The target was thiamine-phosphate kinase from Methylobacterium indicum.

Target sequence: EAAALASCPLLGGDTVRASGPMLLGITALGEVPSGTMVRRGGARVGDRLLVSGSIGDAALGLKLRQKPAAAWGDALSYPVRAALVDRYLHPRARLPLAPHLRAHARAAMDVSDGLVGDLAKMMRAADLSAEIEIDPIPLSDAARAALAVEPGLLDVALTGGDDYEILCAVDPAAVPALQAAAERAGVPLTEIGTVTEGGAPPVLRDAKGEIRHFRSGSFSHF

Starting nanobody, numbered sequentially along its chain: QVQLQESGGGLVQAGGSLRLSCAASGNISNILNTGWYRQAPGKERELVAGILSEGRTFYADSVKGRFTISRDNAKNTVYLQMNSLKPEDTAVYYCAVVEPSSGGGFGLYVYWGQGTQVTVSS

A model of the two together, with the target as the first chain:
């Protein structure tokens, strides 16, 4: 059922006896026209950085599951709490973006280990950097309610994992076409910054223009 | 732009009481939350209590039953009544106001006061 919902048919499978913990292996096969694969490392200086959907819900939902009695969680209505936990429990693949990313994006990747960390990975793969404005980074109404109560959750939202949104780098000339296609597909893309030269870590600025520093790669990696 | 002025801090013996005030001035049209936060030496700033625009209040577990937050809308002032104070309540207490910005996404402005010292002696 999950494979059918993701337009990824199950082609086969097998069960074997294993000595040790249960193991699940999944192999996915696909194809693209020659030369059209959108890789993590294709960004160029001057490209615009865009992110799909909204960032931070899953990380906040996880926090609510880990500390259900936290004061900021108690301040939220049940529907808001449920929305955040739902994003953690039920990631939404952004499959409708795939043909449009193939047509317009120079680089793309999932945001799975937090936007700040994954942005750094994308830029490192191209030996480049980026300048990001934090204020336009898309935030759901539920996450906004949480940050209104506890502003320190901004760091959790931007560095926490499991968003499964798409981060992409796009030639400025292609941004309007890509955004229009994404809107028609029901998965909005929001411009958050620009690829810059140099190998320094990306720079993220808050609403006051001040650089915000985050700890990246603070635990095991994928 | 919002400006915040805290008052009411000071030195008090354990078991005593203090009342903190946070007066907001400036362009105050759409506050989402006004809260009290505290930071003890060597610790991270933590939420103590808050009051939402619709009047609902919330408290950290460590202060429930001892602290009460209230608001006077006519004066744009939020109060924190702190009773049965303990040495562990010693910290700099900050008032913060959260309001929406005109931007999208993370469009929230957070205004912090300068802080007021509360010291509880044993």
């Amino acid at each position: 059922e999950a494979a059918a919902l993701a337009s990824c048919p199950l082609l086969g499978g097998d069960t074997v006896r294993a000595s040790g913990p249960m193991l699940l292996g999944i192999t996915a096969l696909g194809e693209v026209p020659s030369g059209t694969m959108v890789r993590r490392g294709g960004a160029r200086v001057g490209d615009r950085l865009l992110v799909s959907g909204s960032i931070g819900d899953a990380a906040l939902g996880l926090k609510l599951r880990q500390k259900p009695a936290a004061a900021w969680g108690d301040a939220l209505s049940y529907p808001v709490r449920a929305a955040l936990v739902d994003r953690y429990l039920h990631p939404r693949a952004r499959l409708p973006l795939a043909p449009h990313l193939r047509a317009h994006a120079r680089a793309a990747m999932d945001v799975s280990d937090g936007l700040v960390g994954d942005l750094a990975k994308m830029m490192r793969a191209a030996d480049l950097s980026a300048e990001i404005e934090i204020d336009p980074i898309p935030l759901s109404d539920a996450a906004r309610a949480a940050l209104a109560v506890e502003p320190g959750l901004l760091d959790v939202a931007l560095t926490g994992g499991d968003d499964y949104e798409i981060l992409c780098a796009v030639d400025p000339a292609a941004v309007p076409a890509l955004q229009a296609a994404a809107e028609r597909a029901g998965v909005p893309l929001t411009e958050i910054g620009t690829v810059t030269e140099g190998g320094a870590p990306p720079v993220l600025r808050d609403a006051k223009g001040e650089i915000r520093h985050f700890r990246s790669g603070s635990f095991s990696h994928f | 732009q919002v400006q915040l002025q805290e008052s009411g801090g000071g030195l008090v013996q354990a078991g005593g009481s203090l009342r903190l005030s946070c007066a907001a001035s400036g362009n105050i049209s759409n506050i989402l939350n006004t809260g009290w936060y505290r930071q003890a030496p060597g610790k991270e700033r933590e939420l103590v209590a808050g009051i939402l625009s619709e009047g609902r209040t919330f408290y950290a577990d460590s202060v429930k039953g001892r602290f009460t937050i209230s608001r006077d809308n006519a004066k744009n002032t939020v109060y924190l009544q702190m009773n049965s104070l303990k040495p562990e309540d010693t910290a700099v207490y900050y008032c913060a106001v959260v309001e929406p910005s005109s931007g999208g996404g993370f469009g929230l402005y957070v205004y912090w006061g300068q802080g007021t010292q509360v010291t509880v002696s044993s």

Every structure and effect on binding here was predicted by computer, not measured.

## Trial 1: Gly107Asp + Tyr109Arg

In the binder's CDR3 loop, Gly107 made a backbone hydrogen bond to the target's Asp135, and Tyr109 rested against Ala207. The pair was predicted to leave binding about the same, so the starting design remained the parent. Asp107 added a hydrogen bond to Ala207's backbone but sat near the target's similarly charged Asp206, while Arg109 found no steady partner. Gains and losses may have cancelled.

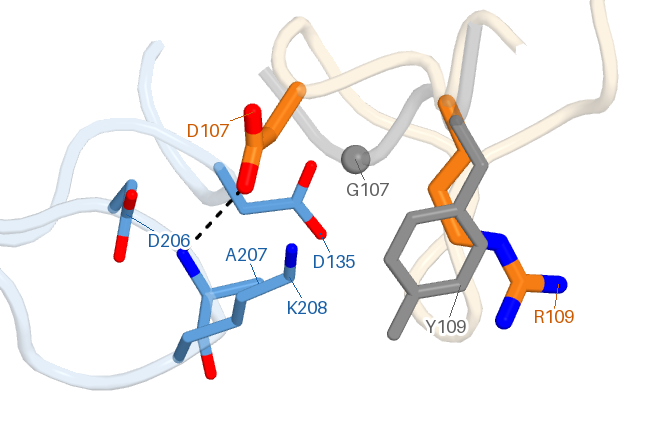
Gly107Asp + Tyr109Arg near target Asp135, Asp206, Ala207 and Lys208, with the old binder overlaid on the new pose (old side chains gray, new orange, target blue). In every panel, a dashed line is a polar contact in that particular model; the text follows the consensus of the predictions, so the two can differ.

## Trial 2: Phe58His + Pro100Ser

Phe58, in CDR2, lay against the target's Ala75 and Val149; Pro100, in CDR3, had no steady contact. Together the mutations were predicted to improve binding, and both were kept. His58 held the same contacts, Ser100 grazed target Arg144, and a salt bridge from binder Lys64 to target Asp74 disappeared. These contacts did not explain the gain.

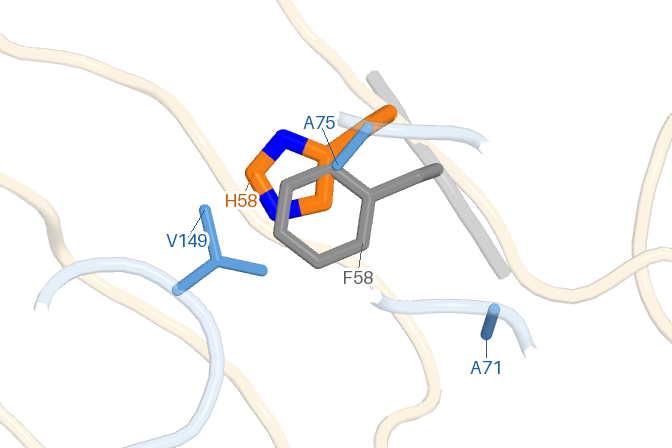
Phe58His beside target Ala71, Ala75 and Val149.

## Trial 3: His58Leu + Phe106Trp

His58 touched the target's Ala75 and Val149. Phe106, in CDR3, nestled in a hydrophobic pocket including Ile134, Leu139, Leu147 and Leu154. Predicted binding hardly changed, and the parent stayed. Leu58 preserved the packing, while Trp106 traded some hydrophobic contacts for hydrogen bonds to the target's backbone, perhaps an even exchange.

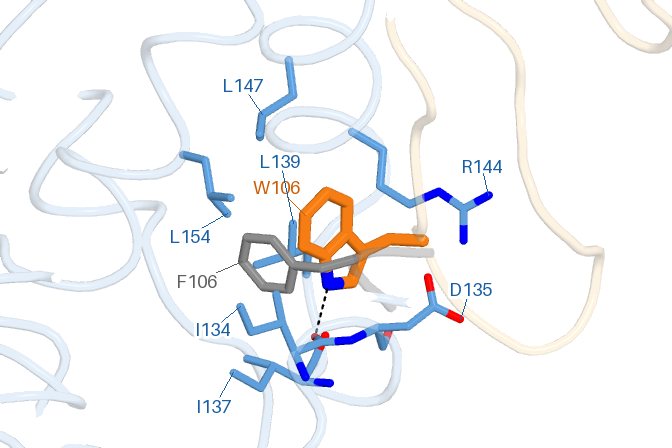
Phe106Trp among target Ile134, Asp135, Ile137, Leu139, Arg144, Leu147 and Leu154.

## Trial 4: Phe106Tyr

Besides occupying the pocket, Phe106 formed backbone-to-backbone hydrogen bonds with the target's Asp135 and Ile137. Adding a hydroxyl was predicted to improve binding, making this the new parent. Tyr106 kept those bonds and gained a backbone hydrogen bond to Arg144, though it left Ala157 and Leu158. The more polar ring may have seated the loop better.

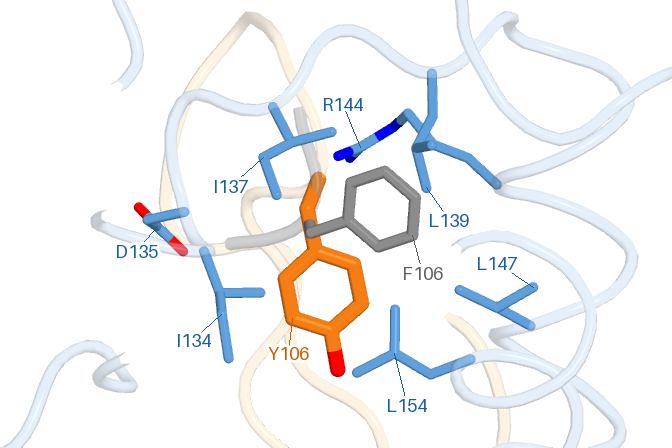
Phe106Tyr among target Ile134, Asp135, Ile137, Leu139, Arg144, Leu147 and Leu154.

## Trial 5: Tyr59Gly + Ser102Arg

Tyr59, in CDR2, only brushed the target's Ala71, as CDR3's Ser102 did Arg144. The combination was predicted to improve binding and was carried forward. Neither new residue held a steady contact, but binder Ser101 gained a hydrogen bond to target Asp135, and Tyr106 shifted toward target Ile137 and Pro138. The benefit was probably indirect.

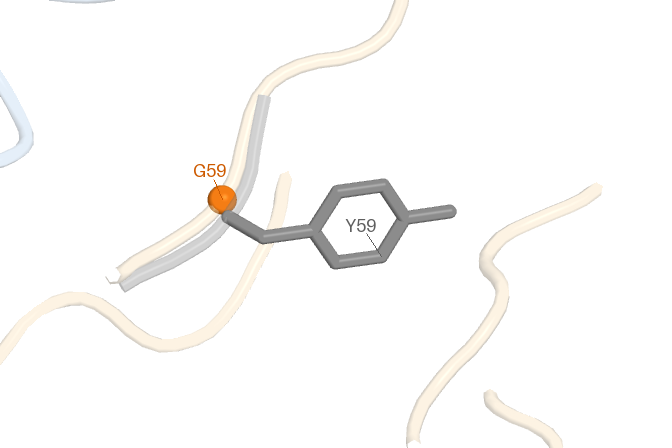
Tyr59Gly, with no target residue near enough to draw.

## Trial 6: Asn33Leu + Leu108Gln

Asn33, in CDR1, hydrogen-bonded to the backbone of target Ala148, while CDR3's Leu108 leaned on Leu147 and Ala148. These mutations were predicted to impair binding severely and were dropped. No reliable complex emerged. Leucine's side chain cannot hydrogen-bond and glutamine is a polar substitute at a greasy patch, so either could have been responsible.

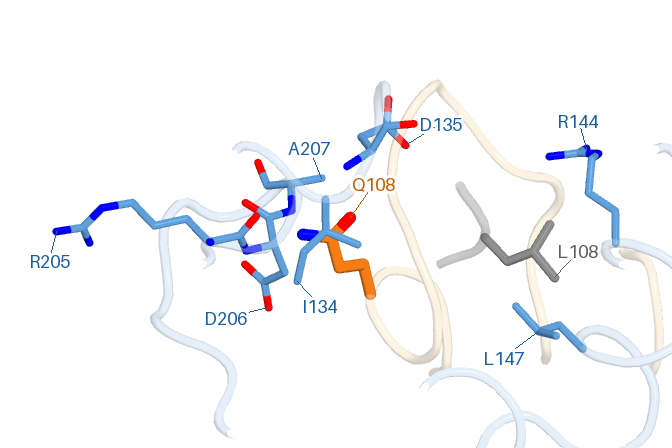
Leu108Gln overlaid on the parent's pose, near target residues including Arg144 and Leu147.

## Trial 7: Tyr106Phe

Tyr106 now lay against the target's Ile137, Pro138 and Leu139, with backbone hydrogen bonds to Asp135 and Arg144. Restoring phenylalanine was predicted to impair binding, so tyrosine stayed. Phe106 reached more of the hydrophobic pocket but lost its own bond to Arg144. As in trial 4, broader packing was apparently not enough to beat tyrosine.

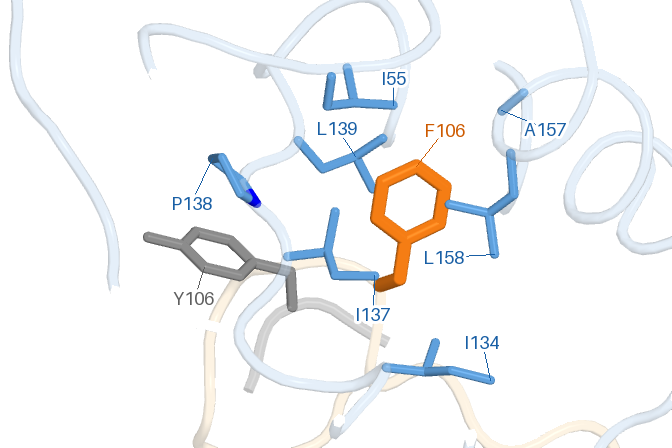
Tyr106Phe, with the old binder overlaid on the new pose, among target residues including Ile55, Ile134, Leu139 and Leu158.

## Trial 8: Arg56Gln + Tyr106Trp

Arg56, in CDR2, hydrogen-bonded to the backbone of target Ala75, and Tyr106 sat against the loop around Ile137. The pair was predicted to impair binding greatly and was discarded. Gln56 made no steady contact, and binder Ser101 lost its bond to target Asp135, although Trp106 still packed in the pocket. Since tryptophan had been tolerated in trial 3, losing arginine's reach was a plausible cause, though untested alone.

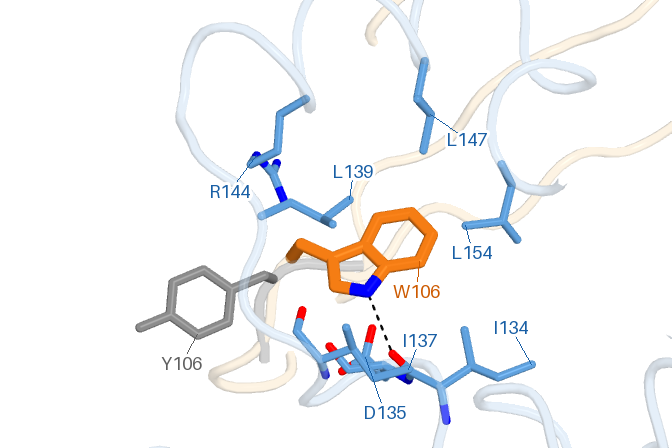
Tyr106Trp among target Ile134, Asp135, Ile137, Leu139, Arg144, Leu147 and Leu154.

## Trial 9: Gly59Tyr + Val98Thr

Gly59 had no steady partner, and Val98, in CDR3, touched the target's Ala148. A large impairment of binding was predicted, leaving the parent in place. Thr98 added a hydrogen bond to Ala148's backbone and the Lys64 salt bridge returned, but binder Tyr106 and Leu108 both lost packing. The polar gains may not have covered that cost.

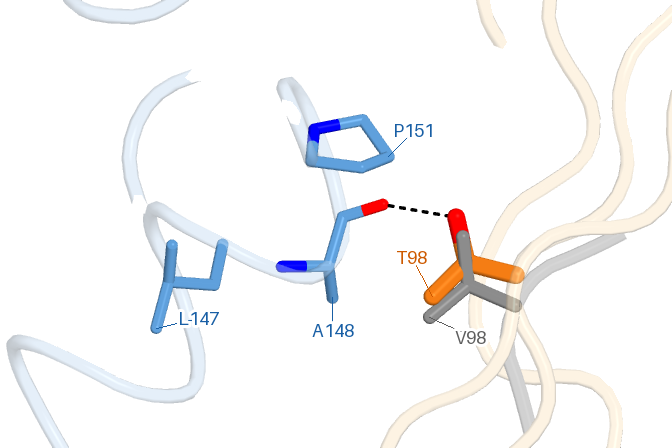
Val98Thr beside target Leu147, Ala148 and Pro151.

## Trial 10: Val98Phe

Val98 presented a compact, branched side chain to the target's Ala148. On its own, this mutation was predicted to impair binding sharply, and it was not kept. The binder could not be placed with confidence, suggesting that the ring was too bulky for this spot.

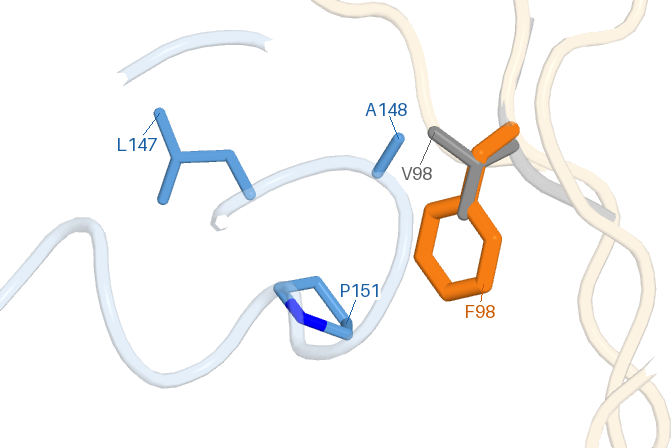
Val98Phe beside target Leu147, Ala148 and Pro151.

## Trial 11: Asn33Leu + Tyr106Gly

Asn33 bonded to the target's Ala148, while Tyr106 contacted Ile137, Pro138 and Leu139. Replacing both was predicted to impair binding drastically, and the parent stood. There was no dependable pose to inspect. Removing the ring and the asparagine's hydrogen bond probably weakened separate anchors at once.

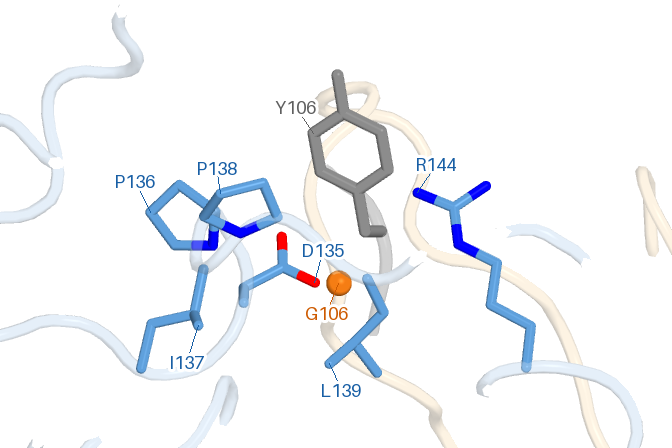
Tyr106Gly near target Asp135, Pro136, Ile137, Pro138, Leu139 and Arg144.

## Trial 12: Gly105Tyr + Leu108Asn

In CDR3, Gly105 skimmed the target's Asp135, and Leu108 covered Leu147 and Ala148. This variant was predicted to impair binding badly and was set aside. Its placement was uncertain. Tyrosine may have restricted a turn that needed glycine, or asparagine may have been too polar for the hydrophobic contact.

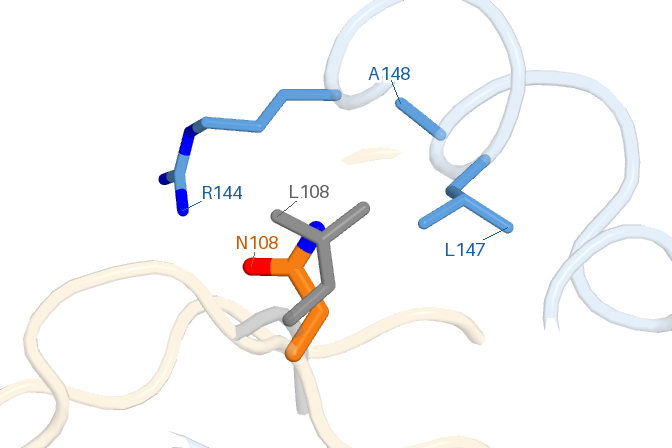
Leu108Asn near target Arg144, Leu147 and Ala148.

## Trial 13: His58Trp + Leu108Val

His58 met the target's Ala75 and Val149, and Leu108 spanned Leu147 and Ala148. The prediction was a major impairment of binding, so neither mutation survived. Trp58 retained its partners, but Val108 reached only Leu147, and binder Tyr37 slipped off target Pro151. Extra bulk at 58 or shorter reach at 108 could have spoiled the fit.

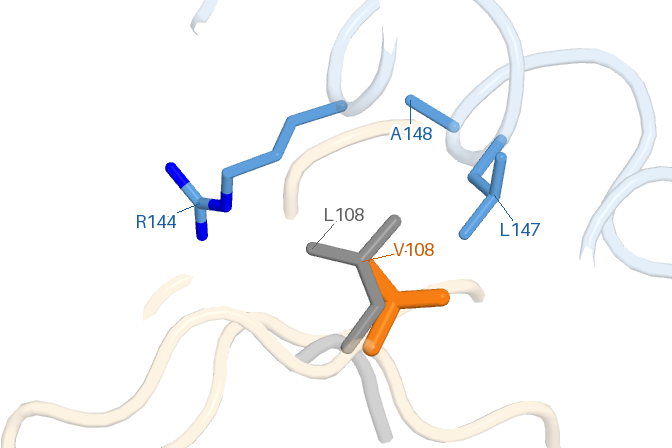
Leu108Val near target Arg144, Leu147 and Ala148.

## Trial 14: Leu32Gly + Gly59Ser

Leu32, in CDR1, rested on the target's Ala148, whereas Gly59 made no lasting contact. The mutations were predicted to impair binding heavily and were rejected. No trustworthy pose resulted. Losing leucine's cover over Ala148 was a likely reason, although a need for glycine at 59 could not be excluded.

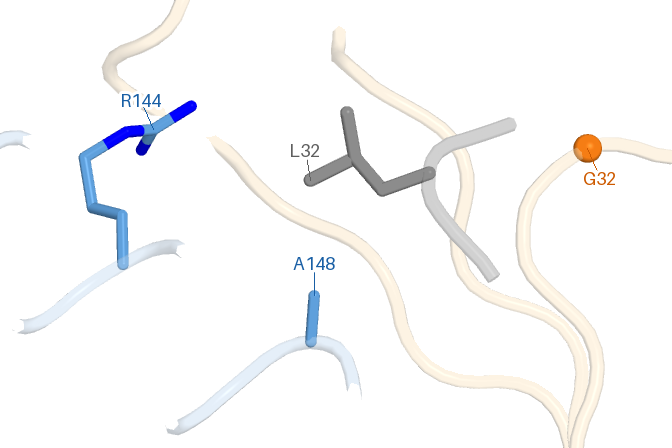
Leu32Gly overlaid on the parent's pose, near target Arg144 and Ala148.

## Trial 15: Glu99Lys + Tyr109Asp

In CDR3, Glu99 had no steady contact, and Tyr109 lay against the target's Ala207 and Lys208. This pair was predicted to improve binding and became the parent. Neither new side chain engaged the target steadily. However, binder Gly105 regained a backbone hydrogen bond to target Arg144, and Tyr106 returned to Ile134 and Asp135 as Ser101's bond was lost. The altered charges may have helped by reshaping the loop.

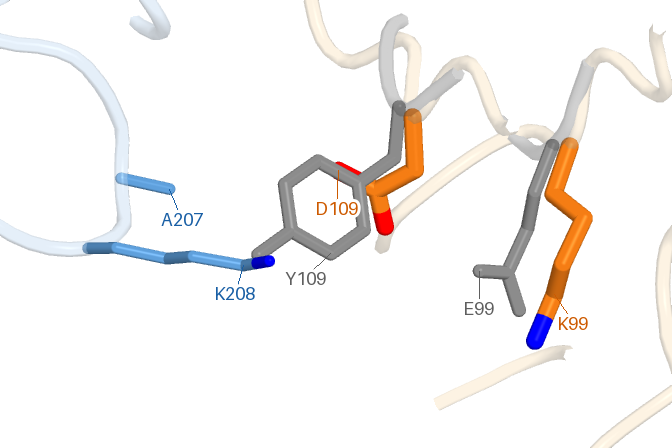
Glu99Lys + Tyr109Asp, with target Ala207 and Lys208.

## Trial 16: Leu32His + Gly105Arg

Leu32 pressed against the target's Ala148, and Gly105's backbone bonded to Arg144. Binding was predicted to be strongly impaired, so the parent was retained. His32 and Arg105 only grazed Ala148 and Asp135, respectively. Binder Ser100 lost a hydrogen bond to Arg144, and Tyr106 lost its backbone bond to Ile137. Both the CDR1 packing and the CDR3 turn seemed disturbed.

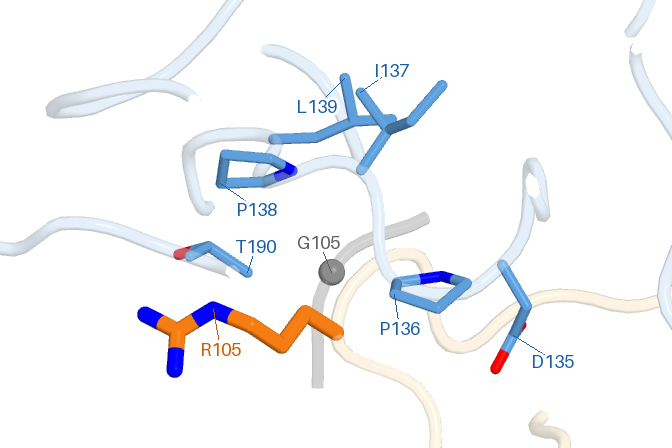
Gly105Arg near target residues Asp135 through Leu139 and Thr190.

## The resulting design

The best design came from trial 15 and carried Phe58His + Tyr59Gly + Glu99Lys + Pro100Ser + Ser102Arg + Phe106Tyr + Tyr109Asp. It was predicted to bind far better than the start, with a confidently modelled interface.

Final sequence: QVQLQESGGGLVQAGGSLRLSCAASGNISNILNTGWYRQAPGKERELVAGILSEGRTHGADSVKGRFTISRDNAKNTVYLQMNSLKPEDTAVYYCAVVKSSRGGGYGLDVYWGQGTQVTVSS

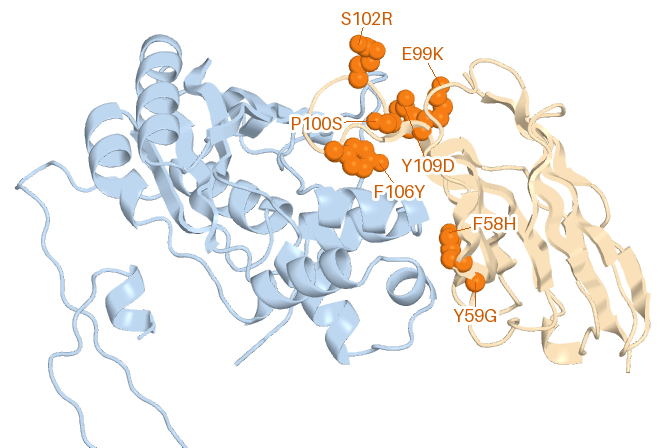
The whole final complex, with the target pale blue, the binder pale orange and mutated side chains as orange spheres.

## What this target wants

The predictions favored an aromatic residue at binder position 106, tyrosine over phenylalanine, packed among target Ile134, Leu139, Leu147 and Leu154. Backbone hydrogen bonds to the target's Asp135, Ile137 and Arg144 secured this loop, with flexible glycine at 105.

Around target Leu147 and Ala148, they favored the binder's hydrophobic Leu32, Val98 and Leu108, plus Asn33 for its hydrogen bond. Binder Tyr37, Val110 and Trp112 covered target Pro151, while Arg56 and a medium-sized side chain at 58 met target Ala75. The favored changes at binder positions 59, 99, 102 and 109 needed no steady contact.

The clearest thing to avoid was bulk at 98. Polar or shorter residues at 32 and 108, leucine at 33, glutamine at 56, tryptophan at 58 and large side chains at 105 also accompanied poor predictions, but only in paired mutations, so each remained a suspect rather than an established cause.